The target is an acetyltransferase from a marine sediment metagenome, possibly just one domain of the protein. The binder is an antibody Fv with a heavy chain (HC) and a light chain (LC), each numbered sequentially.

Target sequence: MHNDVDGVKQSGHVEIESVGFLPQIGDNVKFCGFNNQKLTLIIGNNVQIEDDVRIVGGGIVTLSDNITLHNHVSILGRGDCFIGTNTWVAQYTSLDCEGGLEIGNDCCIGYNCQIWSHVCRVPYLENMRFHGRAKTVLKDRVWLQGGLITINPGVIIGEDCVIFSQSVVNHNTLPKKVYGGIPAKLIEKFDSPYNE

Starting design: VH: QVQLVQSGAEVKKPGSSVKVSCRASGGTLRNYPISWVRQAPGQGLEWMGGILPILGTTHYAQKFQGRVTITADASTSTAYMELSSLRSEDTAVYYCARMRYFISRSSKSLVSAIQYWGQGTLVTVSS VL: AIRMTQSPSSVSASVGDRVTITCRASQSIGGGLAWYQQKPGKAPKLLIYSASILHSGVPSRFSGSGSGTDFTLTISSLQPEDFATYYCQQGFTTPTTFGPGTKVDIK

Co-folded model of the target and the binder:
Amino acid sequence: MHNDVDGVKQSGHVEIESVGFLPQIGDNVKFCGFNNQKLTLIIGNNVQIEDDVRIVGGGIVTLSDNITLHNHVSILGRGDCFIGTNTWVAQYTSLDCEGGLEIGNDCCIGYNCQIWSHVCRVPYLENMRFHGRAKTVLKDRVWLQGGLITINPGVIIGEDCVIFSQSVVNHNTLPKKVYGGIPAKLIEKFDSPYNE
Amino acid sequence: QVQLVQSGAEVKKPGSSVKVSCRASGGTLRNYPISWVRQAPGQGLEWMGGILPILGTTHYAQKFQGRVTITADASTSTAYMELSSLRSEDTAVYYCARMRYFISRSSKSLVSAIQYWGQGTLVTVSS
Amino acid sequence: AIRMTQSPSSVSASVGDRVTITCRASQSIGGGLAWYQQKPGKAPKLLIYSASILHSGVPSRFSGSGSGTDFTLTISSLQPEDFATYYCQQGFTTPTTFGPGTKVDIK
Repeated sequence: MHNDVDGVKQSGHVEIESVGFLPQIGDNVKFCGFNNQKLTLIIGNNVQIEDDVRIVGGGIVTLSDNITLHNHVSILGRGDCFIGTNTWVAQYTSLDCEGGLEIGNDCCIGYNCQIWSHVCRVPYLENMRFHGRAKTVLKDRVWLQGGLITINPGVIIGEDCVIFSQSVVNHNTLPKKVYGGIPAKLIEKFDSPYNE
Repeated sequence: QVQLVQSGAEVKKPGSSVKVSCRASGGTLRNYPISWVRQAPGQGLEWMGGILPILGTTHYAQKFQGRVTITADASTSTAYMELSSLRSEDTAVYYCARMRYFISRSSKSLVSAIQYWGQGTLVTVSS
Repeated sequence: AIRMTQSPSSVSASVGDRVTITCRASQSIGGGLAWYQQKPGKAPKLLIYSASILHSGVPSRFSGSGSGTDFTLTISSLQPEDFATYYCQQGFTTPTTFGPGTKVDIK
């Protein structure tokens, strides 16, 4: 909830650091520290943050040079988030950094993806234990093609990988490969388009 | 409480280079930018460039592009500004500065101000 | 680069006077303006940021106003320690740029 006529809401303990060409910020953008925790937002050159983007956290969120966060992207969680240079995050994608999240350079993140770094515990299920927090890593030049892709907590996606639309990635990938499906499997018939 | 302590005054010949240091006390340099601003005798203030150490990102004013190099060493909490091909008009007091950034409600953008300044380093360029 | 101008270039005033300094940007900077005080031989000192927000520890006789291209620093009742040079700074775009300064002298 906000009453800011400038279209950017900043609440809680938010600290912002930058240099160079300052970001362009759209309407209804929110930066917020969760409860009494401090959100530190580090912003590189020529960053674009479109309408309705929300960054709500308690760690260090780093947006490197030439990042675009398209409308309705969210970065949520109390851990750290790093997004590398020239990476593009398409509309409605949710980035969970509760367990830590690192996205490399030159990535293309598709529409309405879910990139997880934690799961909720379910304490009433005896002998079941969901993984709590685990850092998720997308290496350089990863392409989450199209959209509707889920990356499970703790997954490492190797450099130059393509993940097909509507896939669920529940394990690490080899670099320079194409994966798809539920759960995602290597598709040996195709090489990554980044690879020549 | 945060102090920026700069290296001492220097006298240089035209065509040479100078490297001014700026040590931050009471904190780490890694997470916040350091800028350099100069002031020629009897003149106003001129921003030269800055560095964001955690990213290694630098930005230089067009006027100084190609002559200025700004670096940082997180282990010693020290930033450096090196200006090459010195001319007499480069005679100035050189300040390091800690930039702070704010969301401006009226401009819908990130805006800056300088909260902390070093004591200044006089660089005199003469033959 | 956004050019900043200040008016007047100097002013002679007495203790107790109201002093007004203006700053103009060559294009809109919204509220992205700061004011600094500098005494001879010293580094500048931040007075006001975001056009109108008083920096911690700065006396309430200092105030700032304006948005867009036209900004004003006001000292409501000049004190002996206020004789200095005052600079405005736009922090809206990079490179950040400063006004040429306004010297406030004893009449």

The site combines strands and loops, centred on target Glu15 through Pro23 and flanked by the acidic N-terminal region, Phe31 and Ile42. All structures and binding outcomes here come from computation, and none is measured.

## HC 33 and 50

Problem: What happens with HC P33V and G50P?

Solution: The mutant is inferior by the score and has no reliable pose. HC Pro33 ordinarily rests against target Glu17 and Ser18, while HC Gly50 grazes Val19. Removing one proline and adding another may disturb the backbone supporting these contacts.

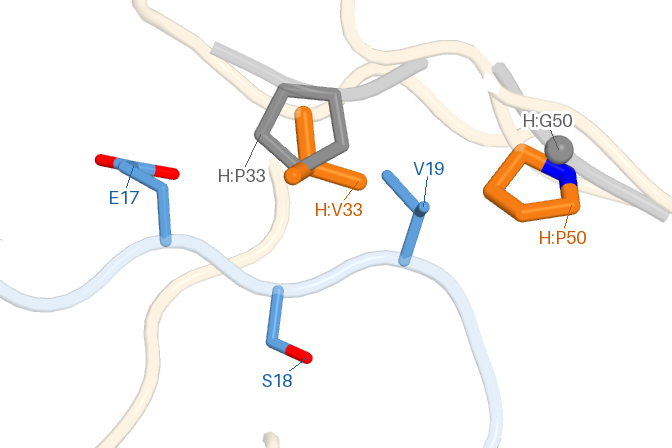
HC P33V and G50P near target Glu17, Ser18 and Val19, with old side chains gray, new ones orange and target residues blue. Here and below, any dashes link polar atoms that lie close in one sampled model; the text goes by what most predictions agree on, which may be fewer bonds.

## HC 52, 59 and 98

Problem: How do HC L52R, H59W and R98Y fare?

Solution: They are predicted to be strongly deleterious, and the binding geometry becomes uncertain. Arginine puts charge where HC Leu52 meets hydrophobic target Val19 and Ile42. Tryptophan adds bulk by target Gly20 and Phe21, and tyrosine cannot reproduce the salt bridges from HC Arg98 to Glu15 and Glu17. Any of these could contribute.

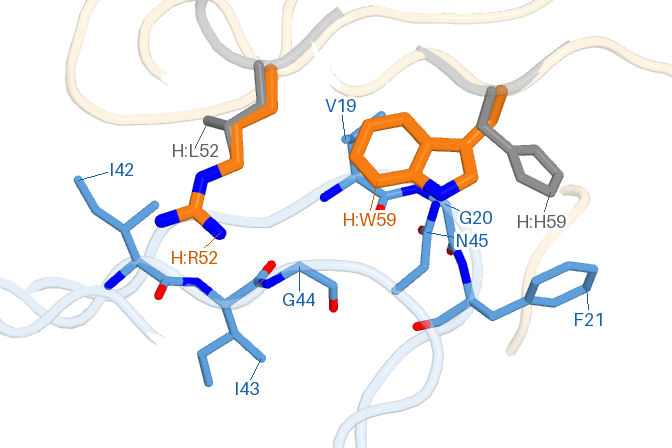
HC L52R and H59W, laid onto the earlier pose, near target Val19, Gly20, Phe21 and Ile42.

## HC 52, 105 and 110

Problem: What follows from HC L52M, R105K and L110G?

Solution: By the score this mutant is far inferior, with no dependable placement. Methionine keeps HC 52 hydrophobic, and lysine keeps the charge that pairs with target Asp4. Glycine, however, removes the side chain covering target Ile16, Leu22 and Pro23, a plausible but unisolated cause.

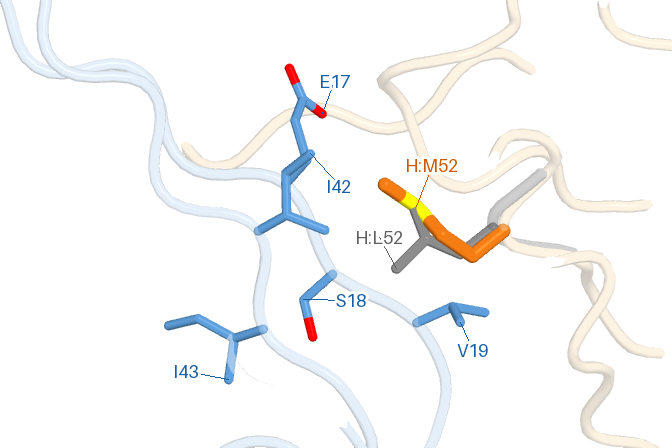
HC L52M, superimposed on the earlier pose, beside target Val19 and Ile42.

## HC 103 and 105

Problem: What is the effect of HC I103Y with R105S?

Solution: The pair is predicted to be beneficial and enters the working design. HC Ile103 contacts target Val8, Gln10, Ile16 and Phe31; tyrosine instead lies against Ile25 and Phe31 and hydrogen-bonds to the Val29 backbone. HC Ser105 gives up the Asp4 salt bridge and has no stable contact. A ring with a polar tip plausibly suits this hydrophobic patch edged by backbone, though the two replacements are not tested separately.

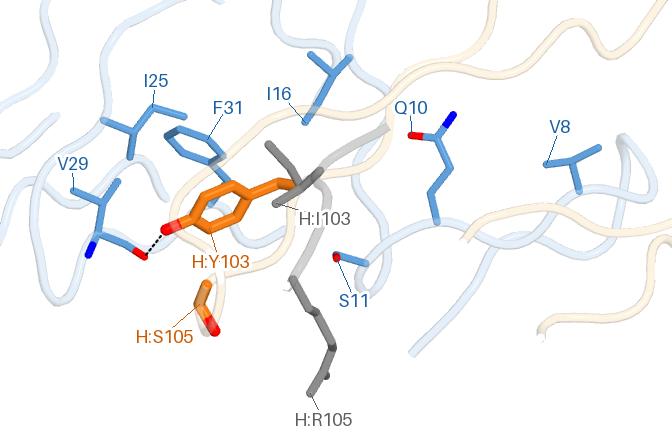
HC I103Y and R105S with target Val8, Gln10, Ile25, Val29 and Phe31.

## HC 31 and 55, LC 56

Problem: How does the design respond to HC N31S, HC L55N and LC S56N?

Solution: The result is much inferior by the score, and no convincing pose emerges. HC Asn31 only brushes the target, and LC Ser56 makes no lasting contact. Suspicion therefore falls on HC 55, where a polar amide replaces a leucine lying against target Ile42 and Thr62.

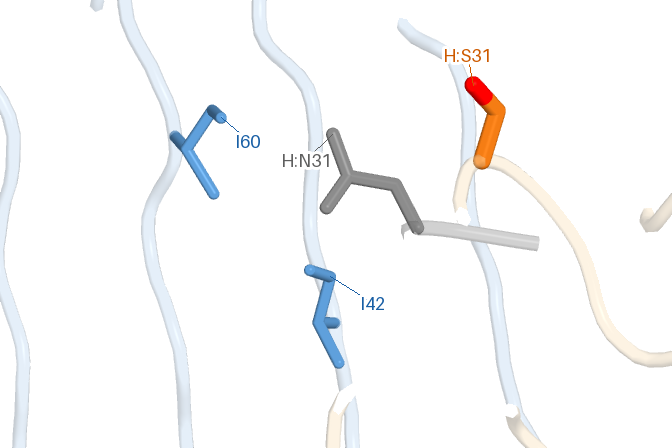
HC N31S, placed on the earlier pose, near target Ile42 and Ile60.

## HC 54 and 110

Problem: What do HC I54R and L110I do together?

Solution: Their effect is predicted to be neutral, and neither is kept. HC Arg54 retains the contact with target Ile42, probably through its aliphatic stem. HC Ile110 still covers Ile16 and Ile25, exchanging Pro23 for Leu22. Elsewhere, small packing gains accompany lost salt bridges to target Glu15 and Glu17.

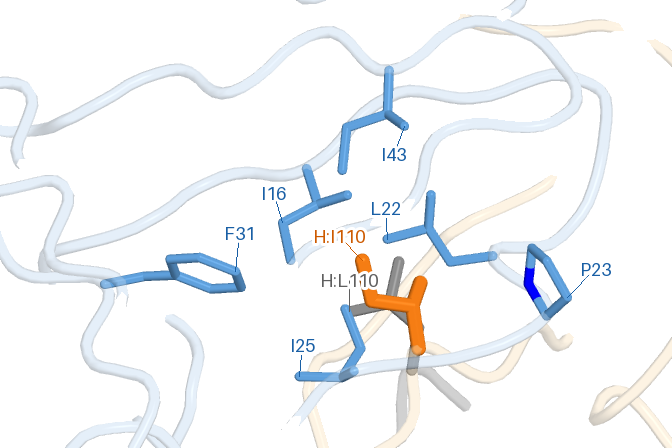
HC L110I among target Ile16, Leu22, Pro23 and Ile25.

## HC 101 and 103, LC 91

Problem: Where do HC Y101R, HC Y103L and LC G91Y lead?

Solution: A strongly deleterious effect is predicted, with the pose unresolved. HC Tyr101 normally spans target Ile16, Glu17, Ser18 and Leu22 and hydrogen-bonds to the Ser18 backbone; arginine lacks its ring. Leucine at HC 103 cannot supply the bond to Val29, and LC Tyr91 may crowd target Leu22.

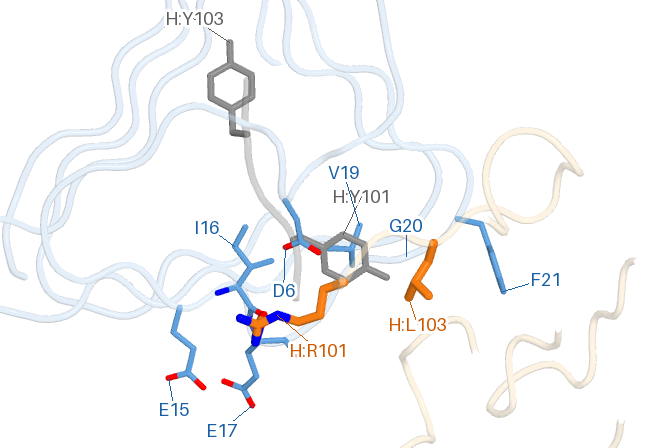
HC Y101R and Y103L with target Glu15, Ile16, Glu17 and Val19.

## HC 50 and LC 49

Problem: What comes of HC G50A and LC Y49R?

Solution: The mutant is about level by the score, so the working design stands. HC Ala50 skims target Val19 as glycine does. LC Arg49, a framework residue, trades a faint Val8 contact for a salt bridge to target Asp4. That gain may be offset by HC Leu55 losing Thr62 and HC Tyr101 losing its Ser18 hydrogen bond.

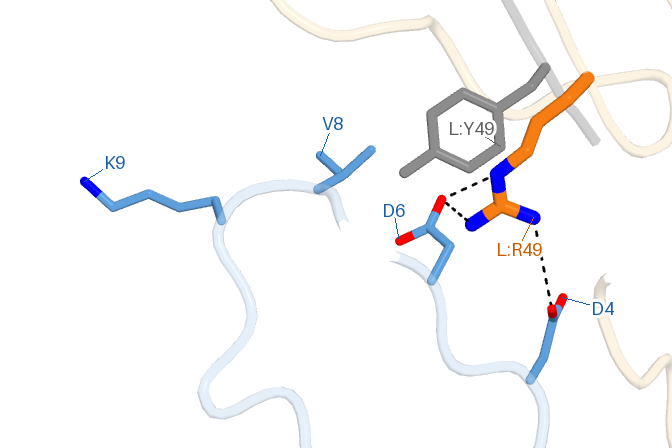
LC Y49R near target Asp4, Asp6 and Val8.

## HC 32 and 101, LC 94

Problem: How do HC Y32H, HC Y101L and LC T94E perform?

Solution: The score marks them as far inferior, and the complex cannot be modelled with confidence. HC Tyr32 is only marginally involved, at target Glu17. Leucine at HC 101 lacks tyrosine's flat face and hydroxyl. Glutamate brings negative charge toward an acidic target and may break the bond from LC Thr94 to the Gly20 backbone.

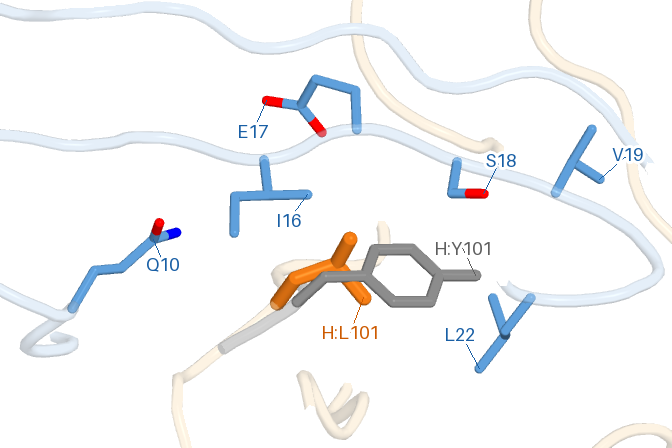
HC Y101L, overlaid on the earlier pose, by target Ile16, Glu17, Ser18 and Leu22.

## HC 52 and 101

Problem: What results from HC L52Y plus Y101F?

Solution: This combination is predicted to be highly deleterious and yields no trustworthy pose. Phenylalanine keeps the ring but cannot hydrogen-bond to target Ser18. Since the HC G50A, LC Y49R mutant loses that bond without penalty, crowding by HC Tyr52 against target Ser18, Val19 and Ile42 may also matter.

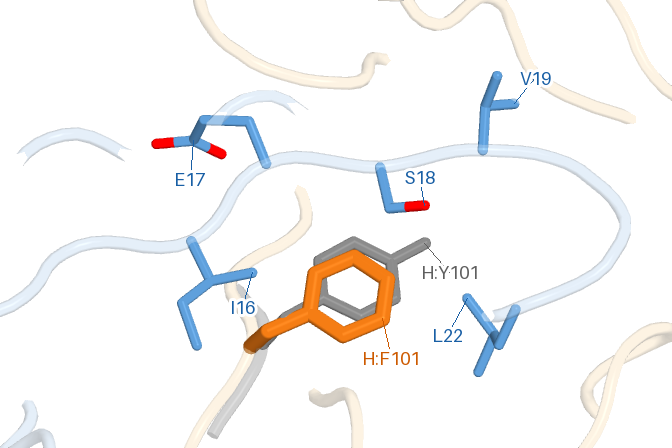
HC Y101F, set on the earlier pose, near target Ile16, Ser18 and Leu22.

## HC 52, 101 and 105

Problem: What about HC L52I, Y101I and S105T?

Solution: The mutant is inferior by a wide margin in the score, and its placement is doubtful. HC Ser105 has no regular contact to lose. The two isoleucines branch close to the backbone and may fit poorly along target Ile16 through Val19, where leucine and tyrosine sit in the working design.

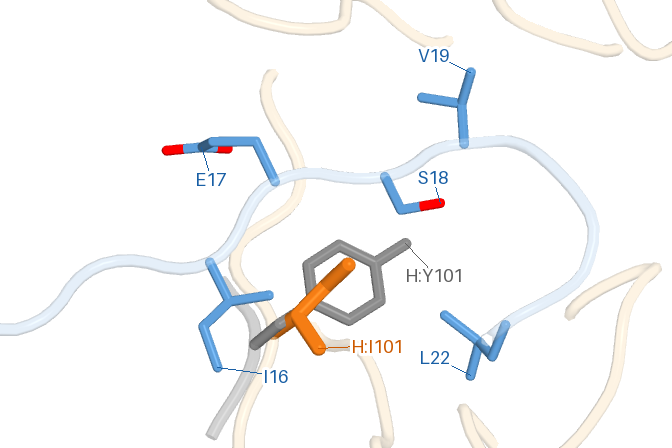
HC Y101I beside target Ile16, Glu17, Ser18 and Leu22.

## HC 101, 108 and 116

Problem: What changes with HC Y101S, K108L and Y116N?

Solution: The prediction is again strongly deleterious, without a credible pose. Serine has a hydroxyl but is probably too short to stand in for HC Tyr101. Leucine forfeits the salt bridge from HC Lys108 to target Asp27. HC Tyr116 has no persistent target contact.

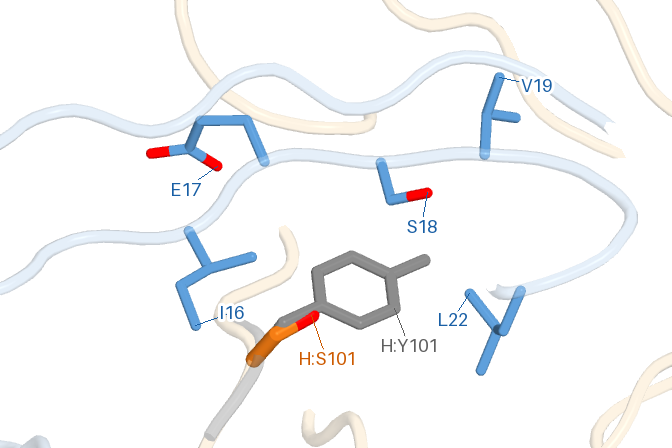
HC Y101S, mapped onto the earlier pose, with target Ile16, Ser18 and Leu22.

## HC 31, 54 and 108

Problem: How do HC N31I, I54R and K108R compare with the working design?

Solution: The mutant is superior by the score, and all three replacements are carried forward. HC Arg54 keeps target Ile42 and gains a salt bridge to Glu17, while HC Arg98 loses its own. HC Arg108 preserves the Asp27 bridge and adds contact with Gly26, perhaps through its broader guanidinium group. HC Ile31 loses asparagine's faint contacts. I54R is neutral in its earlier pairing, where it forms no bridge, so the credit stays with the combination.

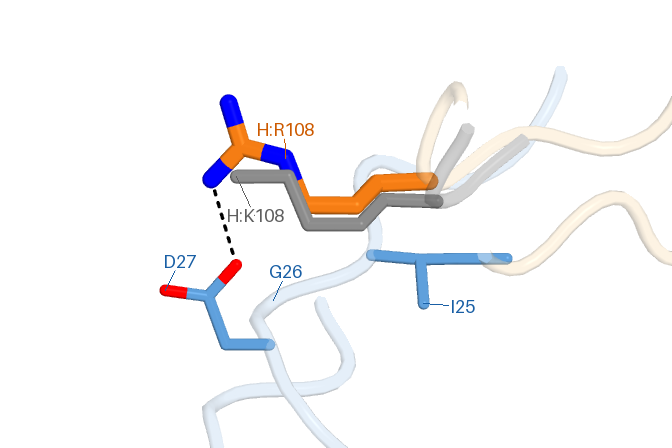
HC K108R next to target Ile25, Gly26 and Asp27.

## HC 32, 57 and 105

Problem: What effect do HC Y32W, T57V and S105G have?

Solution: They are predicted to be neutral and are not retained. HC Trp32 still grazes target Glu15 but leaves Glu17. HC Val57 keeps Val19 and loses Asn45, and HC Gly105 drops the Val8 contact that serine now makes. A new salt bridge from HC Arg30 to target Glu15 may compensate.

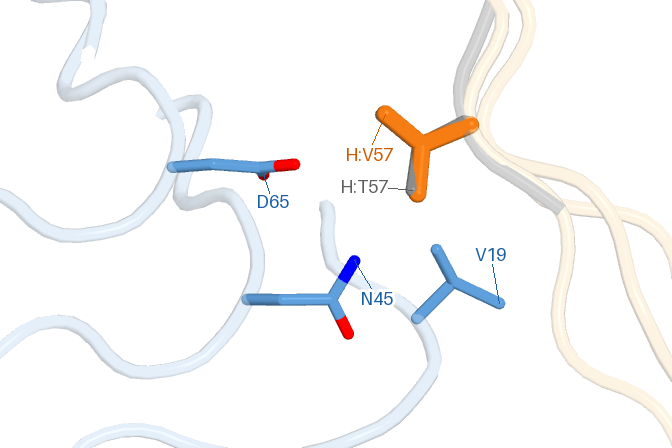
HC T57V near target Val19, Asn45 and Asp65.

## HC 33 and 101, LC 94

Problem: What is the outcome of HC P33Y, HC Y101W and LC T94S?

Solution: This mutant is far inferior by the score, with no well-defined pose. Both HC replacements add bulk around target Glu17, where space may be limited. Serine at LC 94 could still hydrogen-bond to target Gly20 but lacks threonine's methyl group.

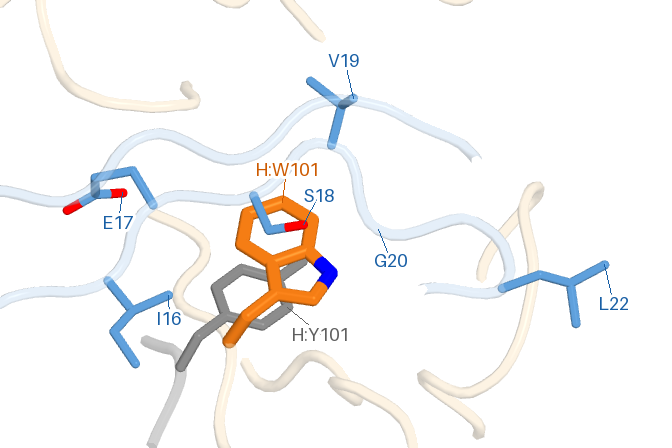
HC Y101W with target Ile16, Glu17, Ser18 and Leu22.

## What the target favors

The best design carries HC N31I, I54R, I103Y, R105S and K108R. It is far superior to the start by the score, and its interface is modelled with confidence.

Final design: VH: QVQLVQSGAEVKKPGSSVKVSCRASGGTLRIYPISWVRQAPGQGLEWMGGILPRLGTTHYAQKFQGRVTITADASTSTAYMELSSLRSEDTAVYYCARMRYFYSSSSRSLVSAIQYWGQGTLVTVSS VL: AIRMTQSPSSVSASVGDRVTITCRASQSIGGGLAWYQQKPGKAPKLLIYSASILHSGVPSRFSGSGSGTDFTLTISSLQPEDFATYYCQQGFTTPTTFGPGTKVDIK

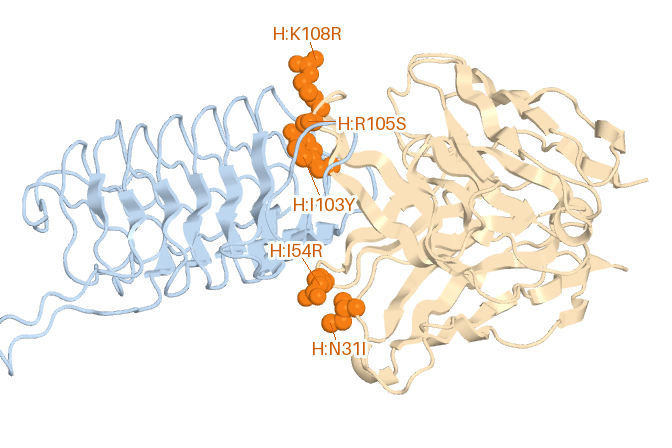
The final complex, with the target pale blue, the binder pale orange and side chains differing from the start as orange spheres.

The predictions favor tyrosines at HC 101 and 103, which combine ring packing with hydrogen bonds to the target backbone at Ser18 and Val29. They favor leucines at HC 52 and 55 over target Ile42, and leucine or isoleucine at HC 110 against Ile16 and Ile25. HC Pro33, HC His59 and LC Thr94 line the stretch from target Glu17 to Phe21.

Around this core, the favored design pairs HC Arg54 with target Glu17 and HC Arg108 with Asp27, while HC Ser104 and Ser106 hydrogen-bond to Asp6. An added salt bridge does not by itself guarantee better predicted binding.

The predictions chiefly disfavor replacing HC Tyr101 or Leu52, even conservatively, and stripping hydrophobic side chains from HC 55 or 110. Every such mutant scores far worse, although each carries other replacements that may share the blame.